The starting design was an antibody Fv set against a mostly helical surface of an Hpt domain-containing protein from Eubacteriales. The structures described here were computed, and every effect on binding is a prediction drawn from them, not a measurement.

Starting design: VH: EVQLVQSGAEVKKPGSSVKVSCKASGGIFRRYVFSWVRQAPGQGLEWMGVIVPILDVANYAQKFQGRVTITADESTSTAYMELSSLRSEDTAVYYCARQRIGDSAFQYWGQGTLVTVSS VL: NFMLTQPHSVSESPGKTVTISCTRSSGSISSNPVQWYQQRPGSAPTTVIYENSKRPSGVPDRFSGSIDSSSNSASLTISGLKTEDEADYYCQSALTPFTPQVFGGGTKLTVL

Target: MCFSQLLVLIGVDAPDAVARFGGQEALLRRFLLKFPQDPTFGALDAAHNAGDIEALTRQVHTLKGVTANLGLAPLSRLAADYLAALRAGTPLSALDAQYQALCAEYRRVTEAIVQFSAGNPA

The two are predicted to dock like this:
């Protein structure tokens, strides 16, 4: 799998994302390959399981920002929608499906990037 | 209270290196990106580069590529900028500035560090 | 990438209104948010406008920002000028926080 195929798989619009990085595909690649090492999702999941809404909201906001900047559009959309629901005071019990969709998309993206990295060692 | 506190002024000889620190307080360090911006006497603001601590990746202005290294130490909440092969035209006030990852503005700036390069 | 161009200086009398322009060289001014910073002598910059037209808490409403797609420019407008408004003003924009941050050359505002 080449990098352009990875971008399609994880929902990144290559022209838009490369343009965001000043036309530097190598820069986008360097940032994107580091995304699975981002501790945000682990902290987000821990806050969710503890019922700590304030911490969860902060972590979801960070995830939205990181994913938006990297061009991970489906994941960023899920994070944005979940964040909006949290800020609206929606109880976690009413958001289980949204949370599971966020987790599933995060896993899908990070597993694809990790597999790409393993097949394309630096 | 949010503060960015930079290391003190330095006087350097041409050809040497300088390392400026920027200690951040207030907020969670990994939520932010830290840029270094310099200002030569009587001149405008010039962006040098950024560290994205949550991803452990830096990006540099092309002008400084090869001479600048920007790093972060999360355990001390400190960002660093090191500039090597100093010349007299590197005399400037060096600022660190902080953005939340999802935002566009530098909401907080350090007080600045004067670096003077003289023979 | 793009450049942001500002006039070198502007001046106006107390109580009057001044507008400082910031023209983008390539791509649309509306594609990326524009910020404005005030810098008094010997001090670090402070934000007076972000995301084209928003004011941080504590910034008086006599500071306003706008963009104009036809001239491909942003504007900082300061009404009811006070002597304390005398400073250098910089516009700034960027594609993302992870990429080069572009500053205008700065405008010296003199209040006479």
């Amino acid at each position: 799998m080449c990098f352009s195929q990875l971008l399609v798989l994880i929902g990144v619009d290559a022209p838009d994302a490369v343009a965001r990085f000043g036309g530097q595909e190598a820069l986008l690649r360097r940032f994107l390959l580091k995304f699975p090492q981002d501790p945000t999702f682990g902290a987000l999941d821990a806050a969710h399981n503890a019922g700590d809404i304030e911490a969860l909201t902060r972590q979801v906001h960070t995830l939205k920002g990181v994913t938006a900047n990297l061009g991970l559009a489906p994941l960023s959309r899920l994070a944005a929608d979940y964040l909006a629901a949290l800020r609206a005071g929606t109880p976690l019990s009413a958001l289980d499906a949204q949370y599971q969709a966020l987790c599933a998309e995060y896993r899908r993206v990070t597993e694809a990037i990790v597999q790409f990295s393993a097949g394309n060692p630096a | 209270e949010v503060q960015l506190v930079q290391s003190g002024a330095e006087v350097k000889k041409p050809g040497s290196s300088v390392k400026v620190s920027c200690k951040a307080s207030g907020g969670i360090f990994r939520r932010y990106v830290f840029s270094w911006v310099r200002q030569a006497p009587g001149q405008g603001l010039e962006w040098m580069g950024v560290i994205v601590p949550i991803l452990d990746v830096a990006n540099y202005a092309q002008k400084f590529q090869g001479r600048v290294t920007i790093t972060a130490d999360e355990s001390t909440s400190t960002a660093y900028m090191e500039l090597s092969s100093l010349r007299s035209e590197d005399t400037a006030v060096y600022y660190c500035a902080r953005q939340r990852i999802g935002d566009s503005a530098f909401q907080y700036w350090g007080q600045g560090t004067l670096v003077t390069v003289s023979s | 990438n793009f450049m942001l161009t500002q006039p070198h200086s502007v001046s106006e009398s107390p109580g009057k209104t001044v507008t400082i322009s910031c023209t983008r060289s390539s791509g649309s001014i509306s594609s990326n948010p524009v910020q404005w910073y005030q810098q008094r002598p010997g001090s670090a910059p402070t934000t007076v406008i972000y995301e084209n037209s928003k004011r941080p808490s504590g910034v008086p409403d006599r500071f306003s920002g706008s963009i104009d797609s036809s001239s491909n420019s942003a504007s900082l407008t300061i009404s009811g000028l006070k002597t304390e408004d005398e400073a250098d003003y910089y516009c700034q924009s960027a594609l993302t926080p992870f990429t080069p941050q572009v500053f205008g050359g700065g405008t010296k505002l003199t209040v006479l």

Numbering runs sequentially along each chain. Antibody residues carry the label VH or VL, and unlabelled residues belong to the target.

CDR-H2 supplied much of the contact. VH Val52, VH Leu55, VH Val57 and VH Asn59 gathered around target Phe31, while VH Ile54 rested against Asp38 and Pro39. In CDR-H1, VH Arg30 also lay against Pro39, and VH Arg31 sat near target Arg58. VH Ile101 of CDR-H3 covered Gly65 and Val66, and CDR-L3 met Arg20, Phe21, Phe31 and Asn69.

The first mutant, VH p.Arg31Asn, ranked higher than the starting design and became the incumbent, the design on which further substitutions were made and judged. The arginine had held its positive charge close to target Arg58. Asparagine removed that charge and formed a hydrogen bond to Thr62. Relief of repulsion was a plausible cause, although this mutant alone could not separate the two effects.

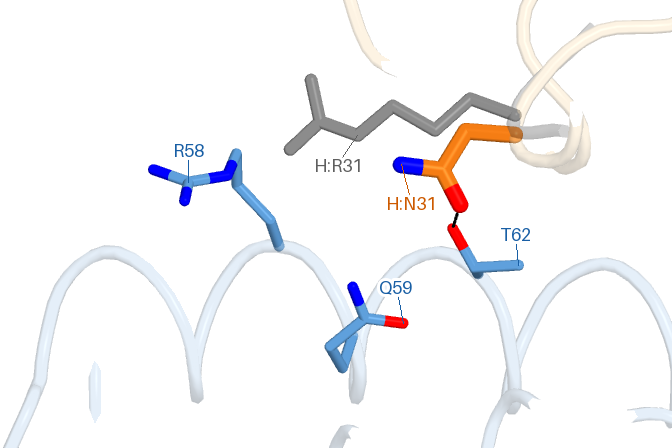
VH p.Arg31Asn, with the old side chain in gray, the new one in orange, and target Arg58, Gln59 and Thr62 in blue. These views use one predicted model apiece and draw its polar contacts as dashes; the text follows the consensus of the predictions, so the two can differ.

VH p.Val57Ala left the ranking essentially unchanged and was not kept. Valine had spanned target Arg30, Phe31 and Lys34, whereas the shorter alanine reached only Phe31. A new salt bridge between VH Asp56 and Lys34 may have offset the lost packing.

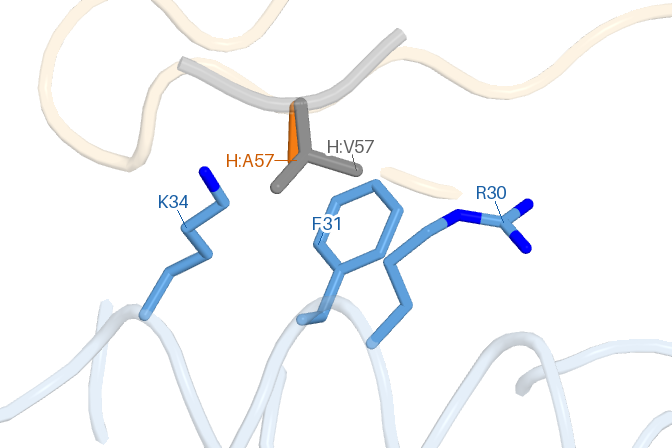
VH p.Val57Ala beside target Arg30, Phe31 and Lys34.

Next door in CDR-H2, VH p.Asp56Pro brought neither a predicted gain nor a loss, and the incumbent stayed. Aspartate had only grazed Lys34, and proline merely brushed Lys34 and Gln37. This side chain apparently contributed little to the interface.

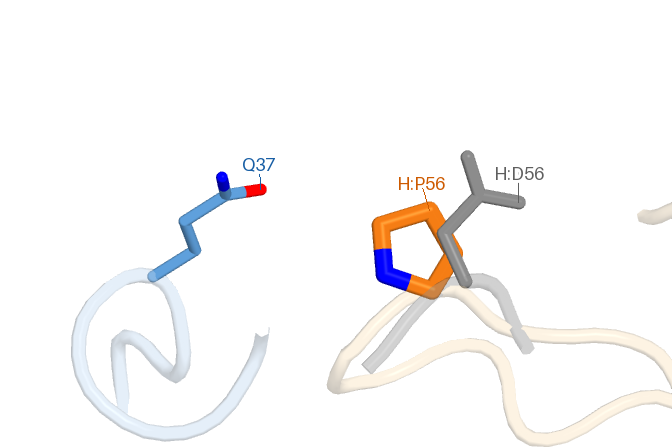
VH p.Asp56Pro near target Gln37.

In CDR-H3, VH p.Arg100Glu ranked level with the incumbent and was set aside. Arginine had lain against His61, hydrogen-bonding to it and to the backbone of Arg58, while glutamate scarcely reached His61. The contacts did not explain why giving up those bonds cost so little.

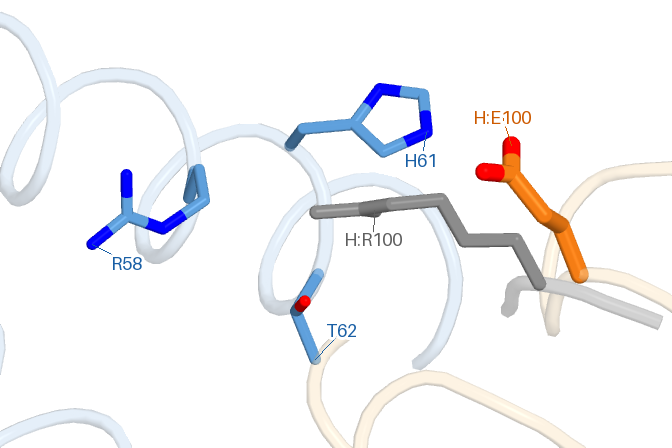
VH p.Arg100Glu with target Arg58, His61 and Thr62.

VH p.Ile54Thr produced a large predicted gain and was carried forward. Isoleucine had pressed a purely hydrocarbon side chain against the charged Asp38. Threonine kept that packing and added hydrogen bonds to Asp38 and Thr40, so a compact residue with a hydroxyl probably suited this polar patch better. Nearby, VH Arg30 gained hydrogen bonds to Thr40 and Gln59, and VH Leu55 came into contact with Phe35.

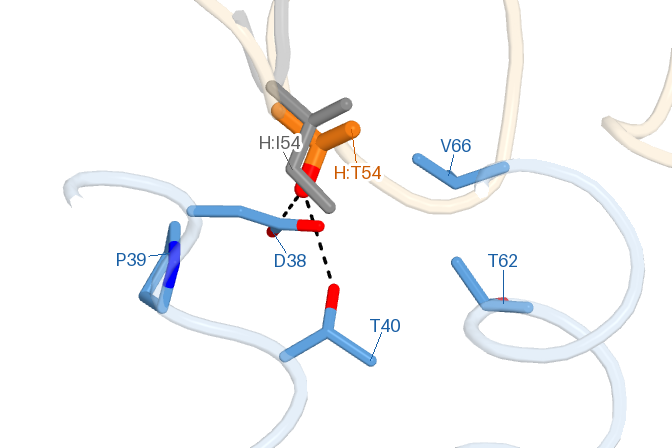
VH p.Ile54Thr among target Asp38, Pro39, Thr40, Thr62 and Val66.

Against this new incumbent, VH p.Arg100Asp made no appreciable difference and was not adopted. Aspartate retained the packing and hydrogen bond at His61 but lacked arginine's bonds to Thr62 and the Arg58 backbone. Elsewhere, VH Ile28 met Arg58, and VH Ile101 made a backbone hydrogen bond with Asn69. With both acids tolerated, a positive charge seemed unnecessary here.

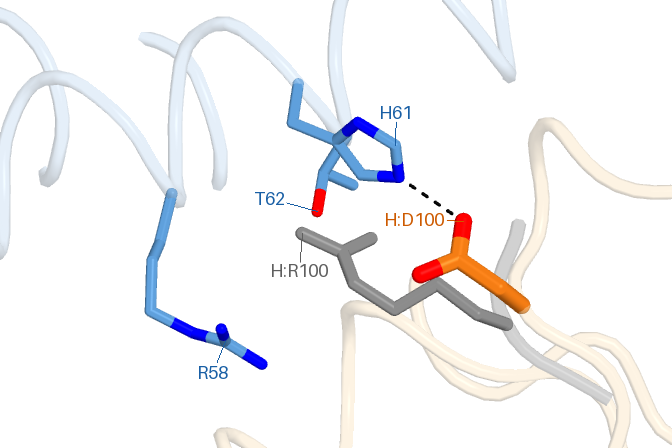
VH p.Arg100Asp with target Arg58, His61 and Thr62.

With VH p.Val57Tyr, the modelled interface deteriorated sharply, and valine was retained. Valine had fitted against Phe31 and Lys34, but the tyrosine mutant could not be placed reliably on the target. Since alanine had been tolerated, the likeliest reading was that the site lacked room for an aromatic ring.

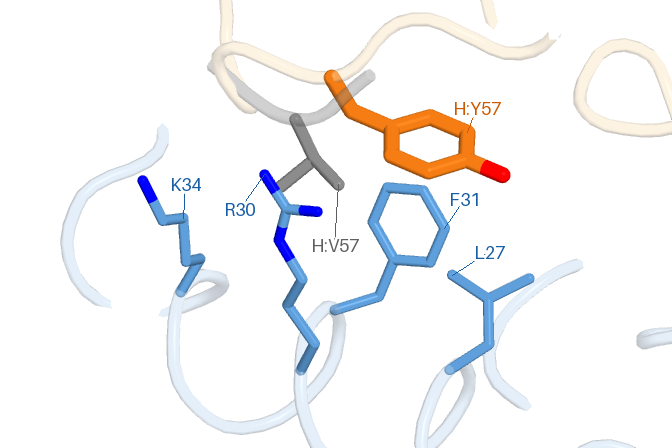
VH p.Val57Tyr with target Leu27, Arg30, Phe31 and Lys34.

VH p.Leu55Glu ranked far lower and was discarded. Leucine had nestled among Lys34, Phe35, Asp38 and Val66. No trustworthy binding arrangement emerged for glutamate, so there were no new contacts to read. A carboxylate would presumably pay to shed water in this partly nonpolar site, and Asp38 could repel it.

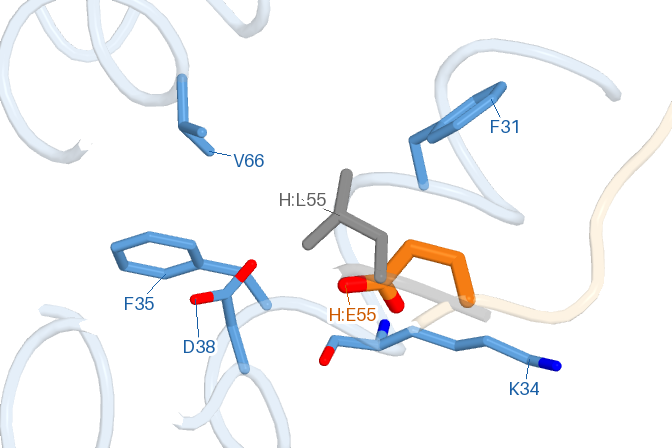
VH p.Leu55Glu among target Phe31, Lys34, Phe35, Asp38 and Val66.

VH p.Leu55Asp gave a large predicted loss and was also dropped. Again the model of the complex was too uncertain to show what replaced leucine's packing. Shortening the acid had not helped, which suggested that nearby Lys34 could not compensate for putting a negative charge in leucine's place.

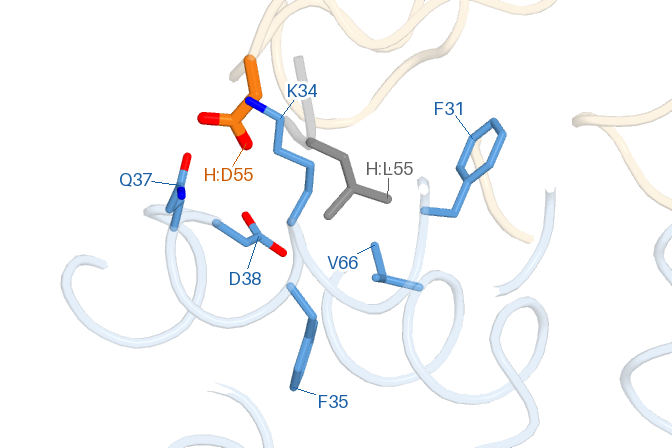
VH p.Leu55Asp laid onto the earlier design's pose, with target Phe31, Lys34, Phe35, Gln37, Asp38 and Val66.

In CDR-L3, VL p.Thr96Asp ranked about the same as the incumbent and did not replace it. Threonine had leaned on Arg20, whereas aspartate formed a salt bridge with it and touched Asn69. VH Leu55 gained contact with Phe31 and Leu70, and VH Asp103 hydrogen-bonded to His61, but VL Phe98 and VL Thr99 both let go of Phe21. These changes may have cancelled out.

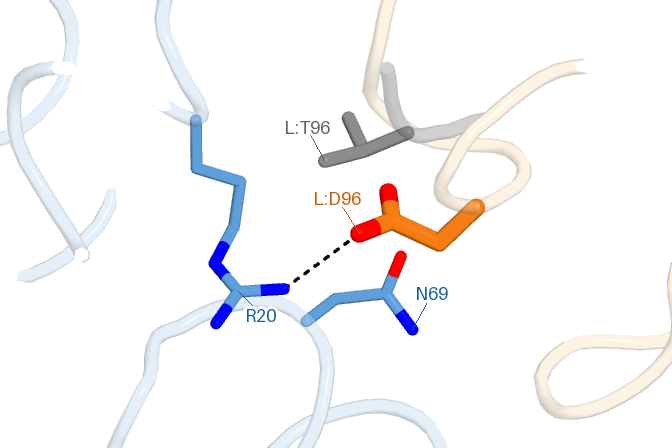
VL p.Thr96Asp beside target Arg20 and Asn69.

The modelled interface deteriorated greatly with VH p.Thr54Lys, so threonine stayed. Locally, lysine looked attractive: it formed a salt bridge with Asp38, hydrogen-bonded to Thr40 and reached Thr62 and Val66. However, VH Arg30 lost its bond to Gln59, VH Leu55 left Asp38, and VH Asn59 left Phe31. Fitting the long side chain probably disturbed its neighbours by more than the charge pair could repay.

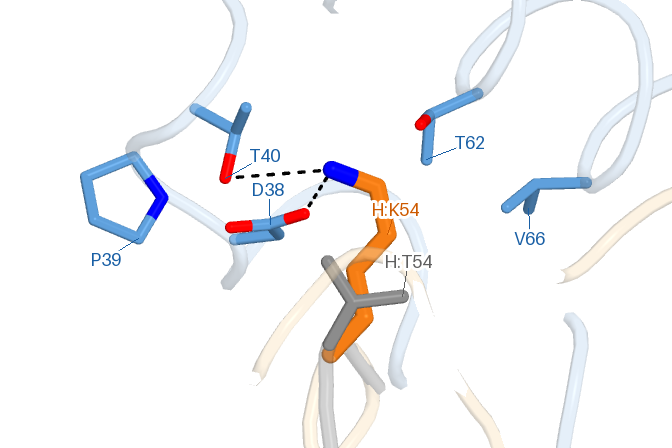
VH p.Thr54Lys among target Asp38, Pro39, Thr40, Thr62 and Val66.

VH p.Asn31Pro was neutral in the ranking and was not kept. Proline made only glancing contact with Thr62, losing asparagine's hydrogen bond. VH Arg100 lost its own bond to Thr62, while VH Ile28 gained contact with Arg58. The tie suggested that the earlier gain at this position owed more to removing arginine than to bonding with Thr62.

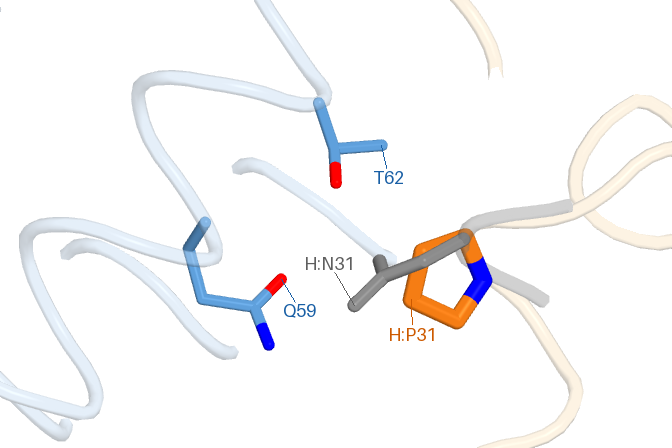
VH p.Asn31Pro near target Gln59 and Thr62.

VH p.Val52Glu led to a large predicted loss and was rejected. Like valine, glutamate lay against Phe31, but it brought a negative charge close to Asp38. VH Thr54 lost its hydrogen bond and packing there while picking up Pro39, and VH Arg30 lost its bond to Thr40. Repulsion between the acids most likely upset this polar network.

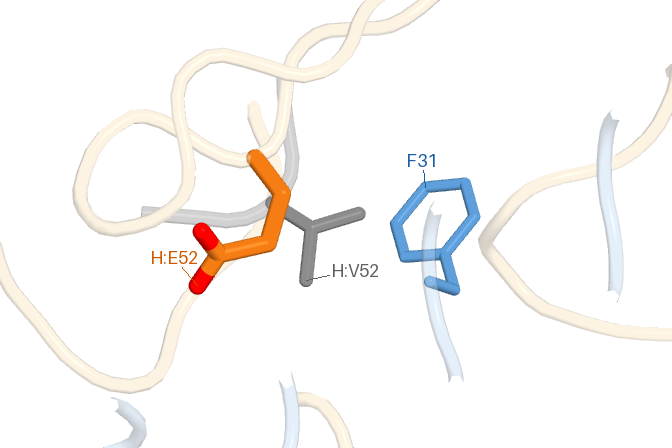
VH p.Val52Glu beside target Phe31.

With VL p.Thr96Asn, the modelled interface improved, and the mutant became the incumbent. Asparagine exchanged threonine's contact with Arg20 for a hydrogen bond to the backbone of Asn69, and VL Pro97 settled against that same residue. An amide can donate a hydrogen bond to a backbone carbonyl and a carboxylate cannot, which may explain why aspartate had brought no such gain.

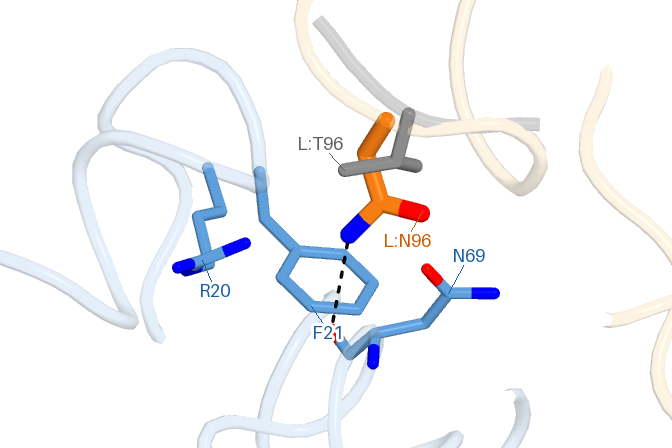
VL p.Thr96Asn with target Arg20, Phe21 and Asn69.

VH p.Ala58Glu did not shift the ranking appreciably, and alanine remained. Both residues made the same backbone hydrogen bond to target Arg30. Because that bond came from the main chain, the identity of the side chain probably mattered little.

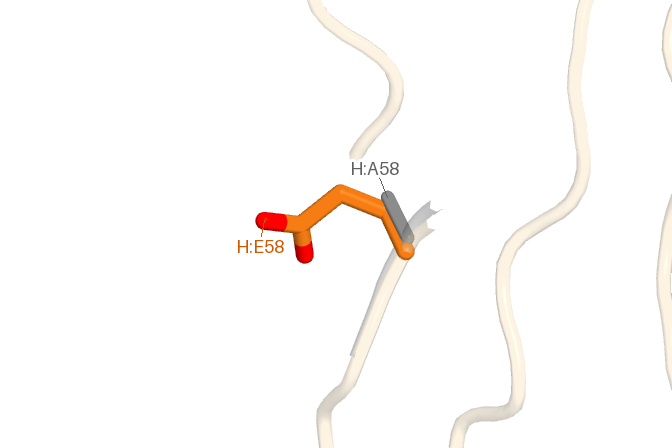
VH p.Ala58Glu, with no target residue close enough to be drawn.

VL p.Pro97Leu came out even with the incumbent and was not taken forward. Proline's packing against Asn69 gave way to a backbone hydrogen bond with it, and VL Asn96 added contacts with Phe21 and Asn69. The loop seemed to have two comparably good ways of meeting this surface.

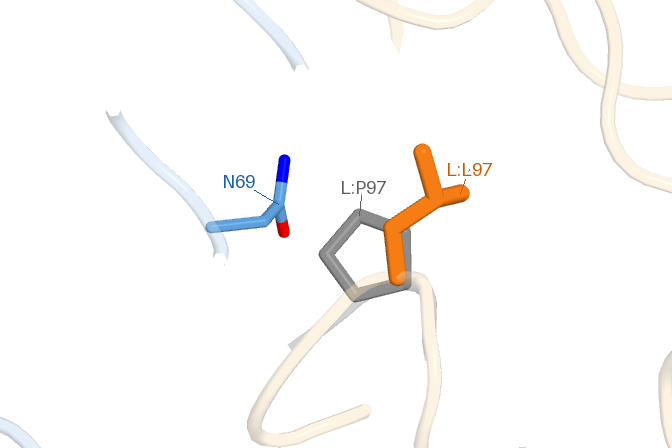
VL p.Pro97Leu beside target Asn69.

VH p.Leu55His ranked much lower, leaving the incumbent in place. Leucine had contacted Lys34, Asp38 and Val66. Histidine lay against Phe31, Lys34, Phe35 and Asp38 and hydrogen-bonded to Asp38 and the Phe31 backbone, but it missed Val66. VH Val57 also lost Lys34 and VH Asn59 lost Phe31, although VL Asn96 gained packing against Asn69. As with the acids, a polar group appeared to be a poor replacement for leucine's nonpolar fit.

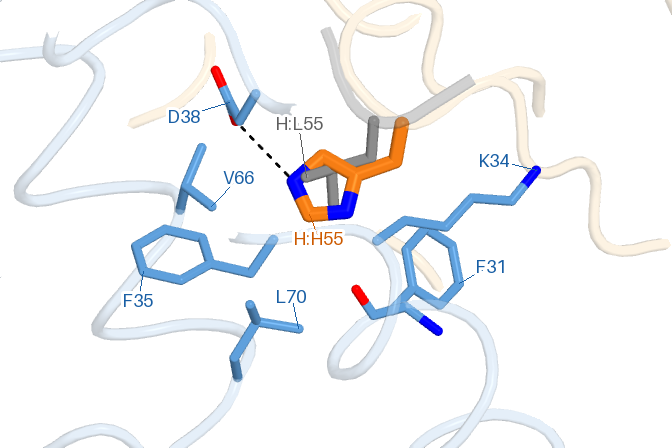
VH p.Leu55His among target Phe31, Lys34, Phe35, Asp38, Val66 and Leu70.

The best design was therefore VH p.Arg31Asn + VH p.Ile54Thr + VL p.Thr96Asn. It ranked far higher than the starting design, and its interface was predicted with confidence.

Final design: VH: EVQLVQSGAEVKKPGSSVKVSCKASGGIFRNYVFSWVRQAPGQGLEWMGVIVPTLDVANYAQKFQGRVTITADESTSTAYMELSSLRSEDTAVYYCARQRIGDSAFQYWGQGTLVTVSS VL: NFMLTQPHSVSESPGKTVTISCTRSSGSISSNPVQWYQQRPGSAPTTVIYENSKRPSGVPDRFSGSIDSSSNSASLTISGLKTEDEADYYCQSALNPFTPQVFGGGTKLTVL

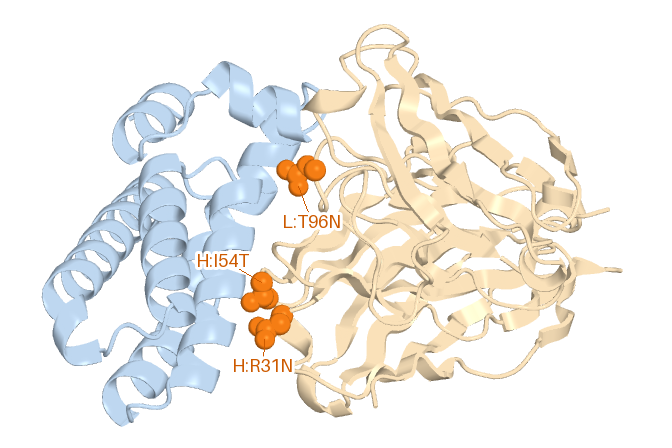
The whole final complex, with the target in pale blue, the antibody in pale orange, and side chains that differ from the start as orange spheres.

The predictions favored a binder built around a closely fitted CDR-H2. Aliphatic side chains suited the surface formed by target Phe31, Lys34 and Val66: valine at VH 52, leucine at VH 55, and a small residue, valine or alanine, at VH 57. Beside them, VH 54 did best with a compact hydrogen-bonding threonine facing Asp38 and Thr40. An uncharged residue was preferred at VH 31, near target Arg58, and an amide at VL 96, where it could reach the Asn69 backbone. VH Ile101 and VL Phe98 supplied further packing but were never varied, while VH 56, VH 58, VH 100 and VL 97 accepted the substitutions tried without benefit.

The changes to avoid, by these predictions, were acid at VH 52, acid or histidine at VH 55, a long lysine at VH 54 and a bulky ring at VH 57. New salt bridges and hydrogen bonds did not pay when they came at the expense of the surrounding packing on target Phe31 or Phe21.